A Helical Minibinder Against a DUF503 Domain-Containing Protein

A tyrosine ends the target chain, and its broad aromatic ring gives a binder something large to rest against beside an otherwise mostly strand-built surface. The target is a bacterial DUF503 domain-containing protein, possibly shown here as a single domain. Around the tyrosine lie small and greasy strand residues, a lysine that invites an acidic partner, and a polar stretch of serine and asparagine. The binder is an 82-residue helical minibinder.

Target sequence: MDDMYVGAMKVRMIVRESHSLKDKRQVLSSIKDKLKNGFNVSVAEIDEQENRQMIVLGIGMVGNESQHVRHELEKIAQALRMHPIAEFVDQTTEVY
Starting binder sequence: MENLSKEEKYALVKELAKLKIEAFKIGLKRAEKKGDEEAVEVFKKLIEEREKDADDPEGYIKVNKNPEEQIEELREILKKQQ

Structure prediction before any mutation:
Amino acid sequence: MDDMYVGAMKVRMIVRESHSLKDKRQVLSSIKDKLKNGFNVSVAEIDEQENRQMIVLGIGMVGNESQHVRHELEKIAQALRMHPIAEFVDQTTEVY
Amino acid sequence: MENLSKEEKYALVKELAKLKIEAFKIGLKRAEKKGDEEAVEVFKKLIEEREKDADDPEGYIKVNKNPEEQIEELREILKKQQ
Repeated sequence: MDDMYVGAMKVRMIVRESHSLKDKRQVLSSIKDKLKNGFNVSVAEIDEQENRQMIVLGIGMVGNESQHVRHELEKIAQALRMHPIAEFVDQTTEVY
Repeated sequence: MENLSKEEKYALVKELAKLKIEAFKIGLKRAEKKGDEEAVEVFKKLIEEREKDADDPEGYIKVNKNPEEQIEELREILKKQQ
């Protein structure tokens, strides 16, 4: 029946060492590139674009198995928790 | 994709962006039905970003090294939603 599943994840991170939008955007760009190279996902900064330290990411994935989509999003969350520069604050994840 | 002209590469990544928009719109409607406002926000923003990629694909080419494979996968998935 449901041959398509669409996952959405929202992640908040903070770059406490960032002193400018330029500093934050360098970290943000690196995170986006790492996620796109390591996973088959779409990534966007969805809020706090003018905040010098806060990053709010929206992450989406399309697949044909709900548990696979959820598992991949969980792998991404774990990779972000291990990020050496940006501190992971929280997440929400759901698969539709 | 190394053997493709610039125009052919642009067409592929534009198609990829459009397929992702189609899929995210379906996710958006499902999230709206469930009242999940955070997922709704995520899907809306992802759609907006993919619309920009479809209109200006040069940057999207650099970050999408396997657009043909992604297109084939998305077509298969979306076909089953008909």

Structures and outcomes alike were computed, not measured: a model predicted each complex, and its interface scores were compared to judge each substitution. Whether any of these proteins really binds is unknown, and every contact below is a modelled one. In the starting design, binder helix 1 lay along target Met4, Val62 and Tyr96, helix 2 crossed Ala8, Lys10 and Ser42 to Ile46, and helix 4 reached Met4 and Asn40. This was the first current lead.

The first design combined p.Glu41Lys and p.Leu46Ala, both in binder helix 2. Predicted binding was unchanged, and the starting design remained the current lead. Glu41 had formed a salt bridge with target Lys10 while sitting near the like charge of Asp47; Lys41 paired with Asp47 instead and still touched Ile46. Leu46 had covered Ser42 and Val43, whereas Ala46 only grazed Ser42. One charge pair replacing another may explain the even result.

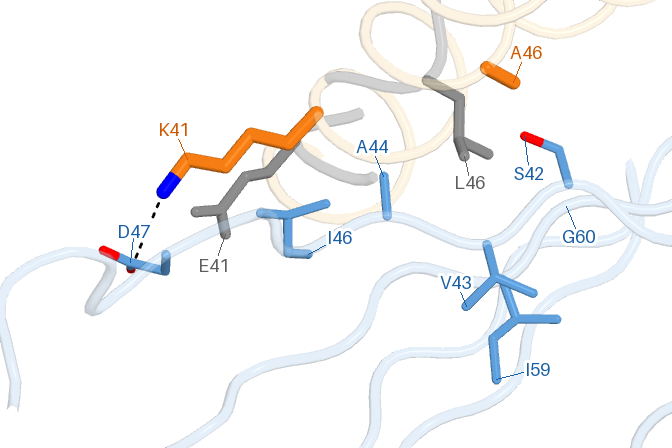
Close-up of p.Leu46Ala and p.Glu41Lys near target Ser42, Val43, Ile46 and Asp47, with the old side chains gray, the new ones orange and the target's residues blue. The close-ups each come from a single predicted structure, whose polar contacts are dashed; the text follows the consensus of the predictions, so the two can differ.

The next design carried p.Lys20Glu, p.Gly27Ser and p.Lys34Ile, all in helix 1. It was predicted to bind far worse, and the lead stood. Lys20 had hydrogen-bonded to target Ser42; Glu20 made only slight contact there. Ser27 gained contact with Val6, and Ile34 stayed against Tyr96 as Lys34 had. The lost hydrogen bond may have contributed, but the three changes cannot be separated.

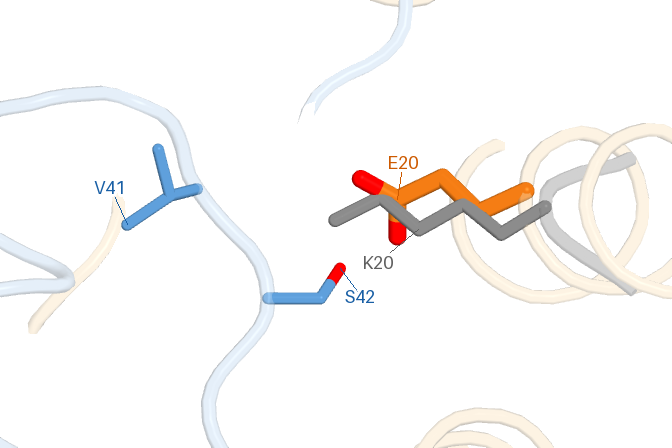
Close-up of p.Lys20Glu near target Val41 and Ser42.

Next came p.Lys20Arg in helix 1 with p.Gln70Trp in helix 4. This design underperformed the current lead in silico and was set aside. Arg20 hydrogen-bonded to target Asn40, Ser42 and the backbone of Val41, more than Lys20 had managed, and Trp70 lay against Lys36, Phe39 and Asn40, where Gln70 had only brushed Asn40. Elsewhere, binder Phe24 lost its contact with Val62. That lost greasy contact may have mattered, though the contacts do not clearly explain the result.

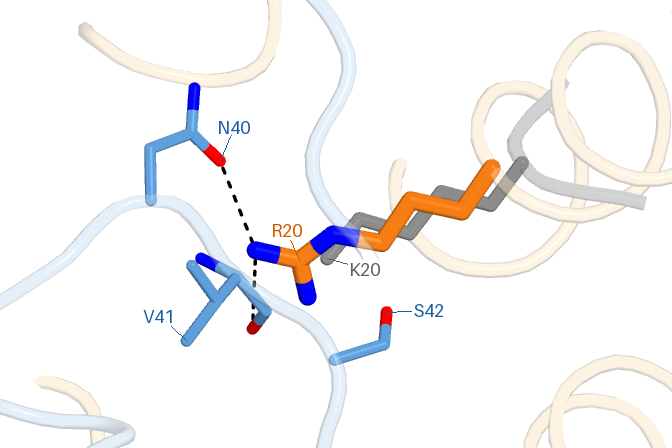
Close-up of p.Lys20Arg near target Asn40, Val41 and Ser42.

In the following design, p.Gln70Trp was paired with p.Arg50Gln in helix 2. Predicted binding was unchanged, so the lead was kept. Arg50 had sat near the like charge of target Lys36; Gln50 hydrogen-bonded to Ser42 instead. Trp70 rested on Asn40 alone. Relieving a repulsion might have been expected to help, but no net gain appeared.

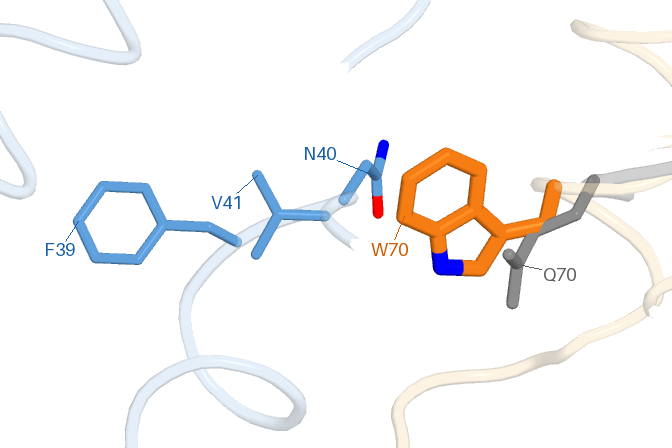
Close-up of p.Gln70Trp near target Phe39, Asn40 and Val41.

Three substitutions followed together: p.Leu46Ala in helix 2, p.Asn64Ala in a binder loop and p.Glu73Lys in helix 4. The design outperformed the current lead in silico and replaced it. Ala46 gave up the contacts of Leu46 with target Ser42 and Val43, Glu73 lost a hydrogen bond to Asn40 on becoming lysine, and binder position 64 had no steady contact before or after. Meanwhile binder Phe24 reached Met61, and Glu38 formed a salt bridge with Lys10. That new charge pair may have helped, but no single substitution can be credited.

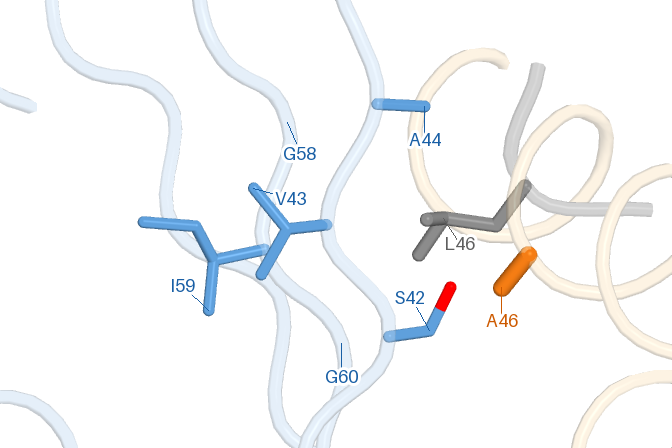
Close-up of p.Leu46Ala near target Ser42, Val43, Ala44 and Gly60.

On this new lead, p.Ala39Leu in helix 2 was joined by p.Leu78Phe in helix 4. The pair was predicted to destabilize the complex, and neither was carried forward. Ala39 had rested on target Tyr96 and Leu78 on Met4; after the change the binder sat in a different pose and neither new side chain met the target. Both replacements are larger, so crowding is a reasonable inference.

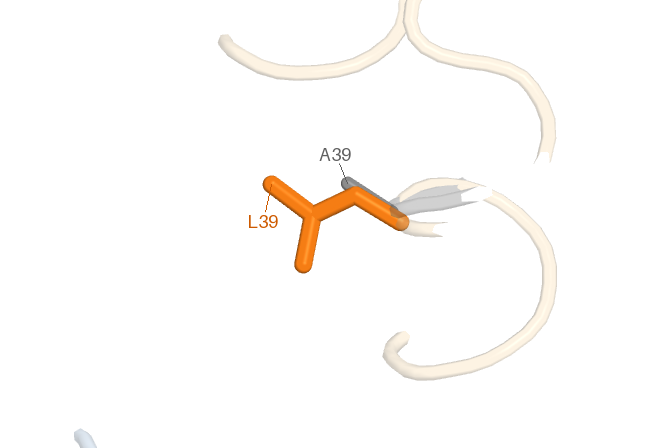
Close-up of p.Ala39Leu, with the old binder laid onto the new pose and no target residue near enough to be drawn.

The next design held p.Phe43Leu and p.Arg50Lys in helix 2 and p.Ile77Glu in helix 4. Together they were predicted to be tolerated, with no real change, and the lead stayed. Phe43 had spanned target Val6, Gly7, Ala8 and Tyr96; Leu43 kept Val6 and Ala8. Lys50 grazed Val41 and Ser42 just as Arg50 had. Ile77 had covered Met4 and Asn64, while Glu77 touched them only lightly, along with Asp3. Binder Glu41 regained its salt bridge with Lys10, which may have offset the losses.

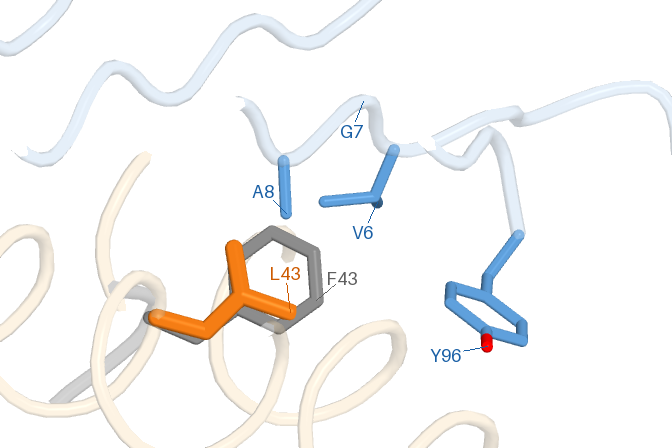
Close-up of p.Phe43Leu near target Val6, Gly7, Ala8 and Tyr96.

Then p.Ala31Val in helix 1 was tried with p.Leu78Phe in helix 4. Predicted binding was greatly reduced, leaving the lead in place. Val31 still met target Tyr96 and Phe78 still met Met4, yet the binder shifted: Ala23 lost Val62, and Phe24 lost Val6 and Gly60. The added bulk may have pushed the helices off their greasy contacts.

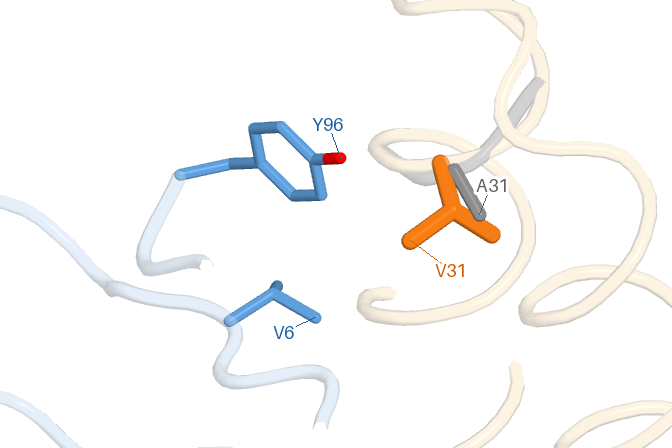
Close-up of p.Ala31Val near target Val6 and Tyr96, with the old binder laid onto the new pose.

Another design brought together p.Glu49Tyr and p.Asp53His in helix 2 and p.Ile77Met in helix 4. It was predicted to bind far worse and was dropped. In the lead, Glu49 made a salt bridge with target Lys36 and hydrogen bonds to Ser42 and the backbone of Val43; Tyr49 kept only Lys36, through a hydrogen bond and side-chain contact. Position 53 met nothing in either case, and Met77 held Met4 and Asn64 while adding Gly63. Loss of the acid's charge is a likely contributor, though not an isolated one.

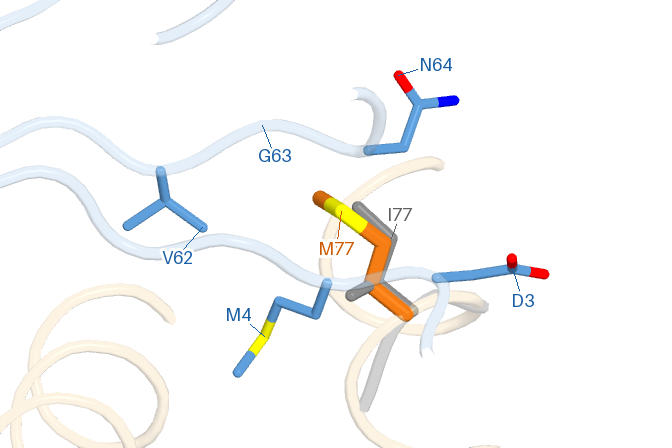
Close-up of p.Ile77Met near target Met4, Val62, Gly63 and Asn64.

In the design after that, p.Phe43Leu in helix 2 was combined with p.Gln70Trp in helix 4. Predicted binding was improved, and this design became the current lead. Leu43 again kept target Val6 and Ala8 but released Gly7 and Tyr96. Trp70, replacing a glutamine that had only skimmed Asn40, now lay against Gly63. Lys20 hydrogen-bonded to Asn40, and Glu41 recovered its salt bridge with Lys10, while Glu49 lost its hydrogen bonds to Ser42 and the Val43 backbone. The large aromatic surface of tryptophan may have helped, but the pair was not separated, and each member had appeared earlier without a gain.

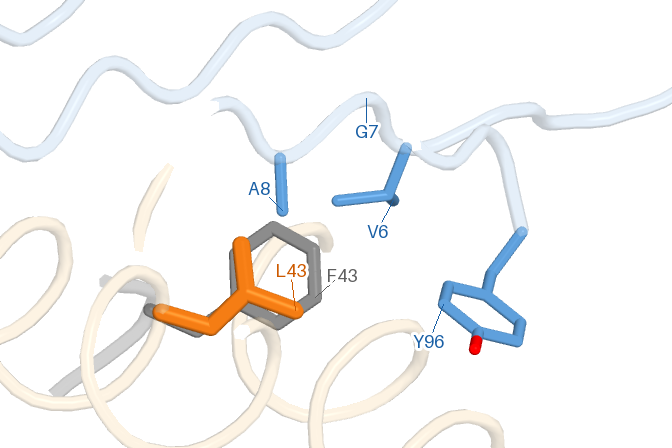
Close-up of p.Phe43Leu near target Val6, Gly7, Ala8 and Tyr96, as modelled alongside p.Gln70Trp.

The new lead was next given p.Lys20Arg in helix 1, p.Leu43Phe in helix 2 and p.Pro67Ile in helix 4. The combination was predicted to be severely damaging and was not kept. Arg20 preserved the hydrogen bond to target Asn40, Phe43 regained Gly7 and Tyr96, and position 67 touched nothing before or after. However, Glu41 lost its salt bridge with Lys10, and Arg50 moved near the like charge of Lys36. This poorer charge arrangement may account for part of the drop.

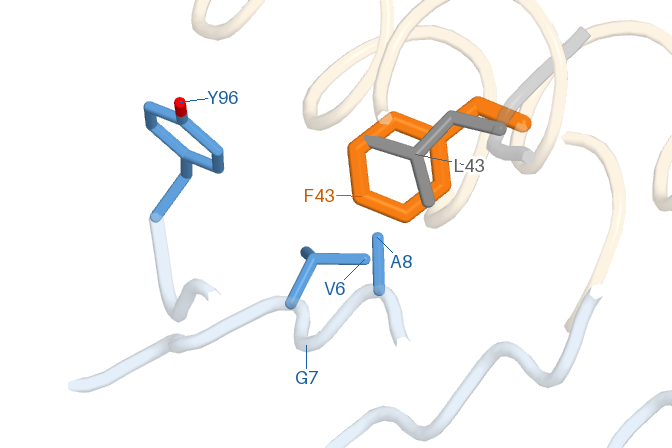
Close-up of p.Leu43Phe near target Val6, Gly7, Ala8 and Tyr96.

Three helix 2 substitutions came next: p.Glu41Asn, p.Leu43Phe and p.Glu49Asp. The design underperformed in silico, and the lead was unchanged. Asn41 hydrogen-bonded to the backbone of target Ile46 but gave up the salt bridge with Lys10. Phe43 again widened its reach to Gly7 and Tyr96. The shorter Asp49 only skimmed Ala44, which Glu49 had covered. Neutral asparagine cannot replace the charge pairing, a plausible part of the loss.

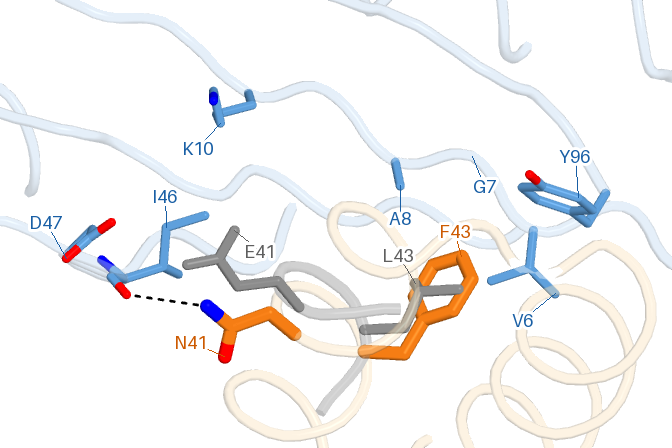
Close-up of p.Leu43Phe and p.Glu41Asn near target Val6, Ala8, Lys10, Ile46 and Tyr96.

Neighbouring positions in helix 2 then changed together, as p.Glu49Ile and p.Arg50Asn. This design was predicted to bind far worse, so the lead held. Ile49 still covered target Ala44, but Asn50 exchanged Arg50's hydrogen bond to the Val41 backbone for one to Ser42. Binder Lys65 also lost its hydrogen bonds to the backbones of Lys36 and Asn37. Fewer polar links to this stretch may have weakened the predicted complex.

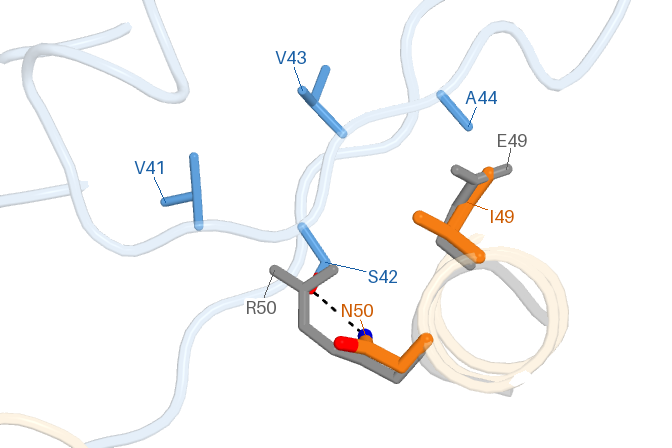
Close-up of p.Glu49Ile and p.Arg50Asn near target Val41, Ser42, Val43 and Ala44.

The design that followed kept Leu43 and combined p.Lys18Arg in helix 1 with p.Glu41Asn and p.Glu49Asp in helix 2. It was predicted to bind worse and was not adopted. Position 18 had no steady target contact in either form. Asn41 again lost target Lys10 for the Ile46 backbone, and Asp49 again only grazed Ala44. The same helix 2 pair had accompanied a loss beside Phe43, so that phenylalanine was not needed for a decline; the missing charge at position 41 remains a plausible cause.

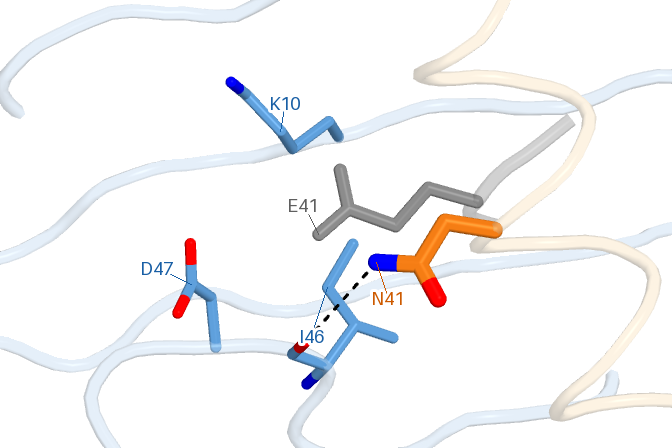
Close-up of p.Glu41Asn near target Lys10, Ile46 and Asp47.

Helix 1 and helix 2 were each altered once in the next design, by p.Ala31Gly and p.Glu49Tyr. Predicted binding fell sharply, and the lead was retained. Ala31 had rested on target Tyr96 and Glu49 on Ala44, but the model gave no dependable placement for the altered binder, so its new contacts cannot be read. Glycine makes helices more flexible, which may have contributed.

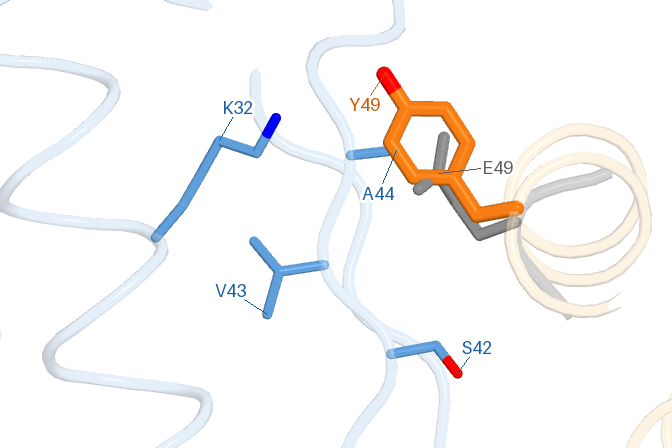
Close-up of p.Glu49Tyr near target Lys32, Ser42, Val43 and Ala44.

Another combination joined p.Lys20Arg in helix 1 to p.Glu41Asn and p.Leu43Phe in helix 2. It underperformed by a wide margin in silico and was discarded. Arg20 held target Asn40, and Phe43 added Gly7 and Tyr96, yet Asn41 lost the Lys10 salt bridge and Arg50 came close to Lys36. As before, the weaker charge pairing is a reasonable but unisolated explanation.

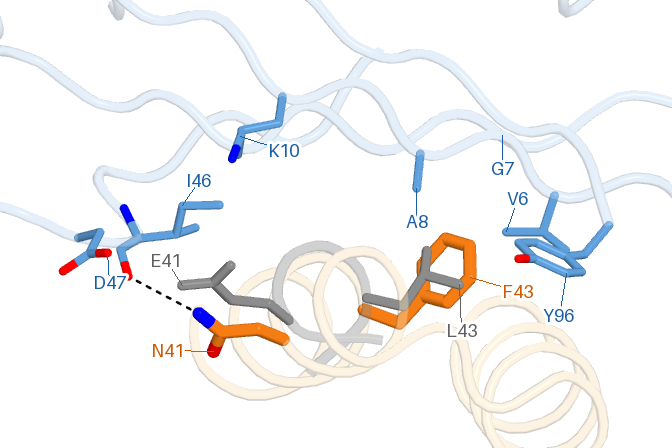
Close-up of p.Leu43Phe and p.Glu41Asn near target Val6, Ala8, Lys10, Ile46 and Tyr96, as modelled alongside p.Lys20Arg.

Next, p.Glu38Ser and p.Val42Tyr in helix 2 were tested with p.Leu74Ile in helix 4. The trio was predicted to destabilize the complex strongly, and the lead remained. Glu38 had bridged target Lys10 and hydrogen-bonded to Thr92, Val42 had fitted over Ala8, Lys10, Gly58 and Ile59, and Leu74 had brushed Val62. The binder's new position was too uncertain to interpret. Serine carries no charge to pair with Lys10, which may be one factor.

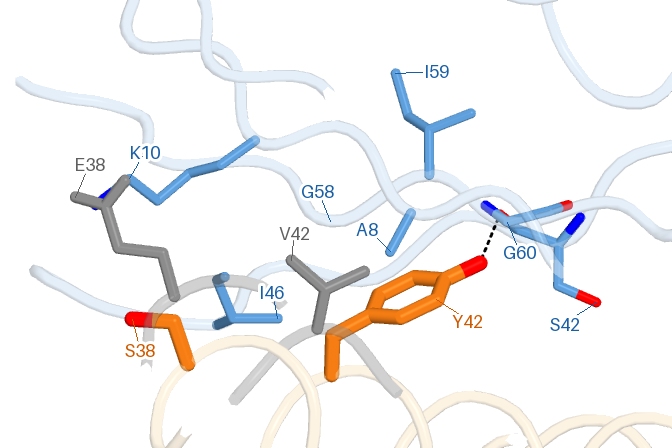
Close-up of p.Val42Tyr and p.Glu38Ser near target Ala8, Lys10, Gly58 and Ile59.

The design after it contained p.Glu38Gln and p.Leu43Asn in helix 2 and p.Lys80Ala in helix 4. Predicted binding was reduced, and none of the three was kept. Gln38 still touched target Lys10 but lost the salt bridge and Thr92. Asn43 only skimmed Val6, where Leu43 had covered both Val6 and Ala8. Position 80 was peripheral throughout, lightly touching Asp2. A polar side chain suits the greasy Val6 patch poorly, a likely contributor.

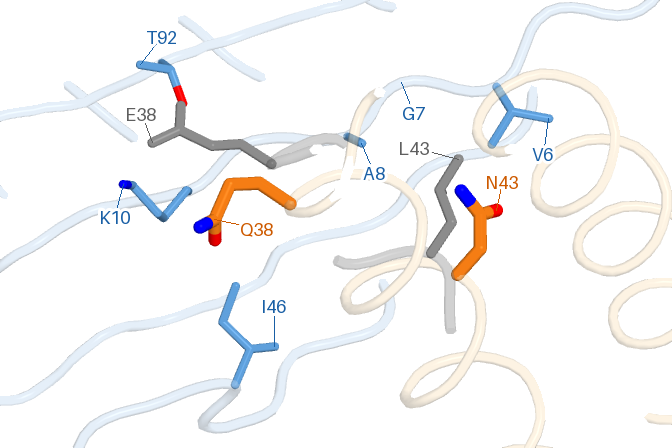
Close-up of p.Glu38Gln and p.Leu43Asn near target Val6, Ala8, Lys10 and Thr92.

One more design paired p.Lys20Arg in helix 1 and p.Glu38Val in helix 2 with p.Trp70Arg in helix 4. It was predicted to bind far worse, and the lead was kept. Arg20 retained target Asn40, and Val38 still covered Lys10 and Thr92 but without the salt bridge or hydrogen bond. Arg70 left Gly63 for Asn40 and hydrogen-bonded to the backbones of Lys36 and Phe39. Losing the acid opposite Lys10 may have outweighed those new links.

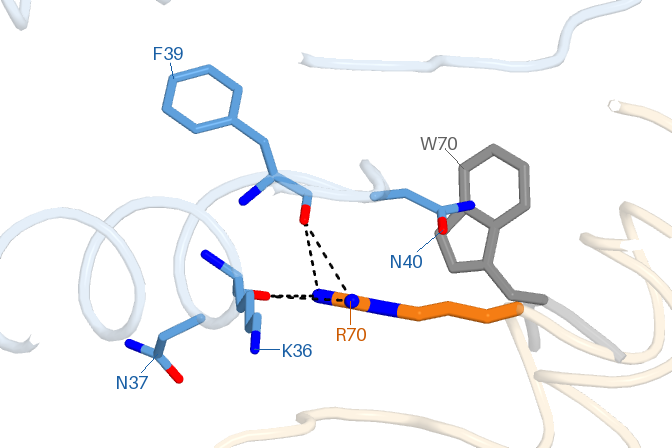
Close-up of p.Trp70Arg near target Lys36, Asn37, Phe39 and Asn40, with the old binder laid onto the new pose.

The overall best was therefore the design that joined p.Phe43Leu and p.Gln70Trp to the earlier p.Leu46Ala, p.Asn64Ala and p.Glu73Lys. It outperformed the starting design by a large margin in silico.

Final binder sequence: MENLSKEEKYALVKELAKLKIEAFKIGLKRAEKKGDEEAVEVLKKAIEEREKDADDPEGYIKVAKNPEEWIEKLREILKKQQ

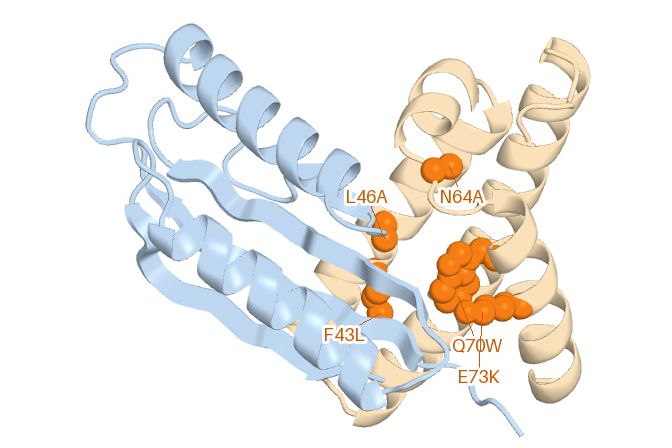
The whole final complex, with the target pale blue, the binder pale orange and the side chains that differ from the start shown as orange spheres.

What this target wants, as far as the predictions show, is an acidic pair facing Lys10. Glu38 also reaches Thr92, and serine, glutamine and valine there all appeared in weaker predicted designs. Glu41 is favored over asparagine, although lysine was tolerated in the starting background. Between them, Val42 supplies a compact greasy contact over Ala8 and Gly58; tyrosine there appeared only in a much weaker design.

Beside Val6 and Ala8, the predictions favor leucine at position 43: asparagine and a return to phenylalanine came only with losses. Small alanines suit positions 31 and 39 beside Tyr96, where the larger or more flexible replacements tried fared worse. Phe24 supplies greasy contact with Val6 and Val62. Near the polar stretch, Lys20 is the safer choice, since arginine never accompanied a gain, and Glu49 is favored over tyrosine, isoleucine or aspartate. Alanine at position 46 was tolerated or better. Tryptophan at position 70 depended on its background, helping only in company with Leu43.

The features to avoid are lost negative charge opposite Lys10, added bulk where helix 1 and helix 2 meet Tyr96, and polar side chains over Val6. Most of these substitutions were tested in groups, so these are preferences of the model, not proven rules.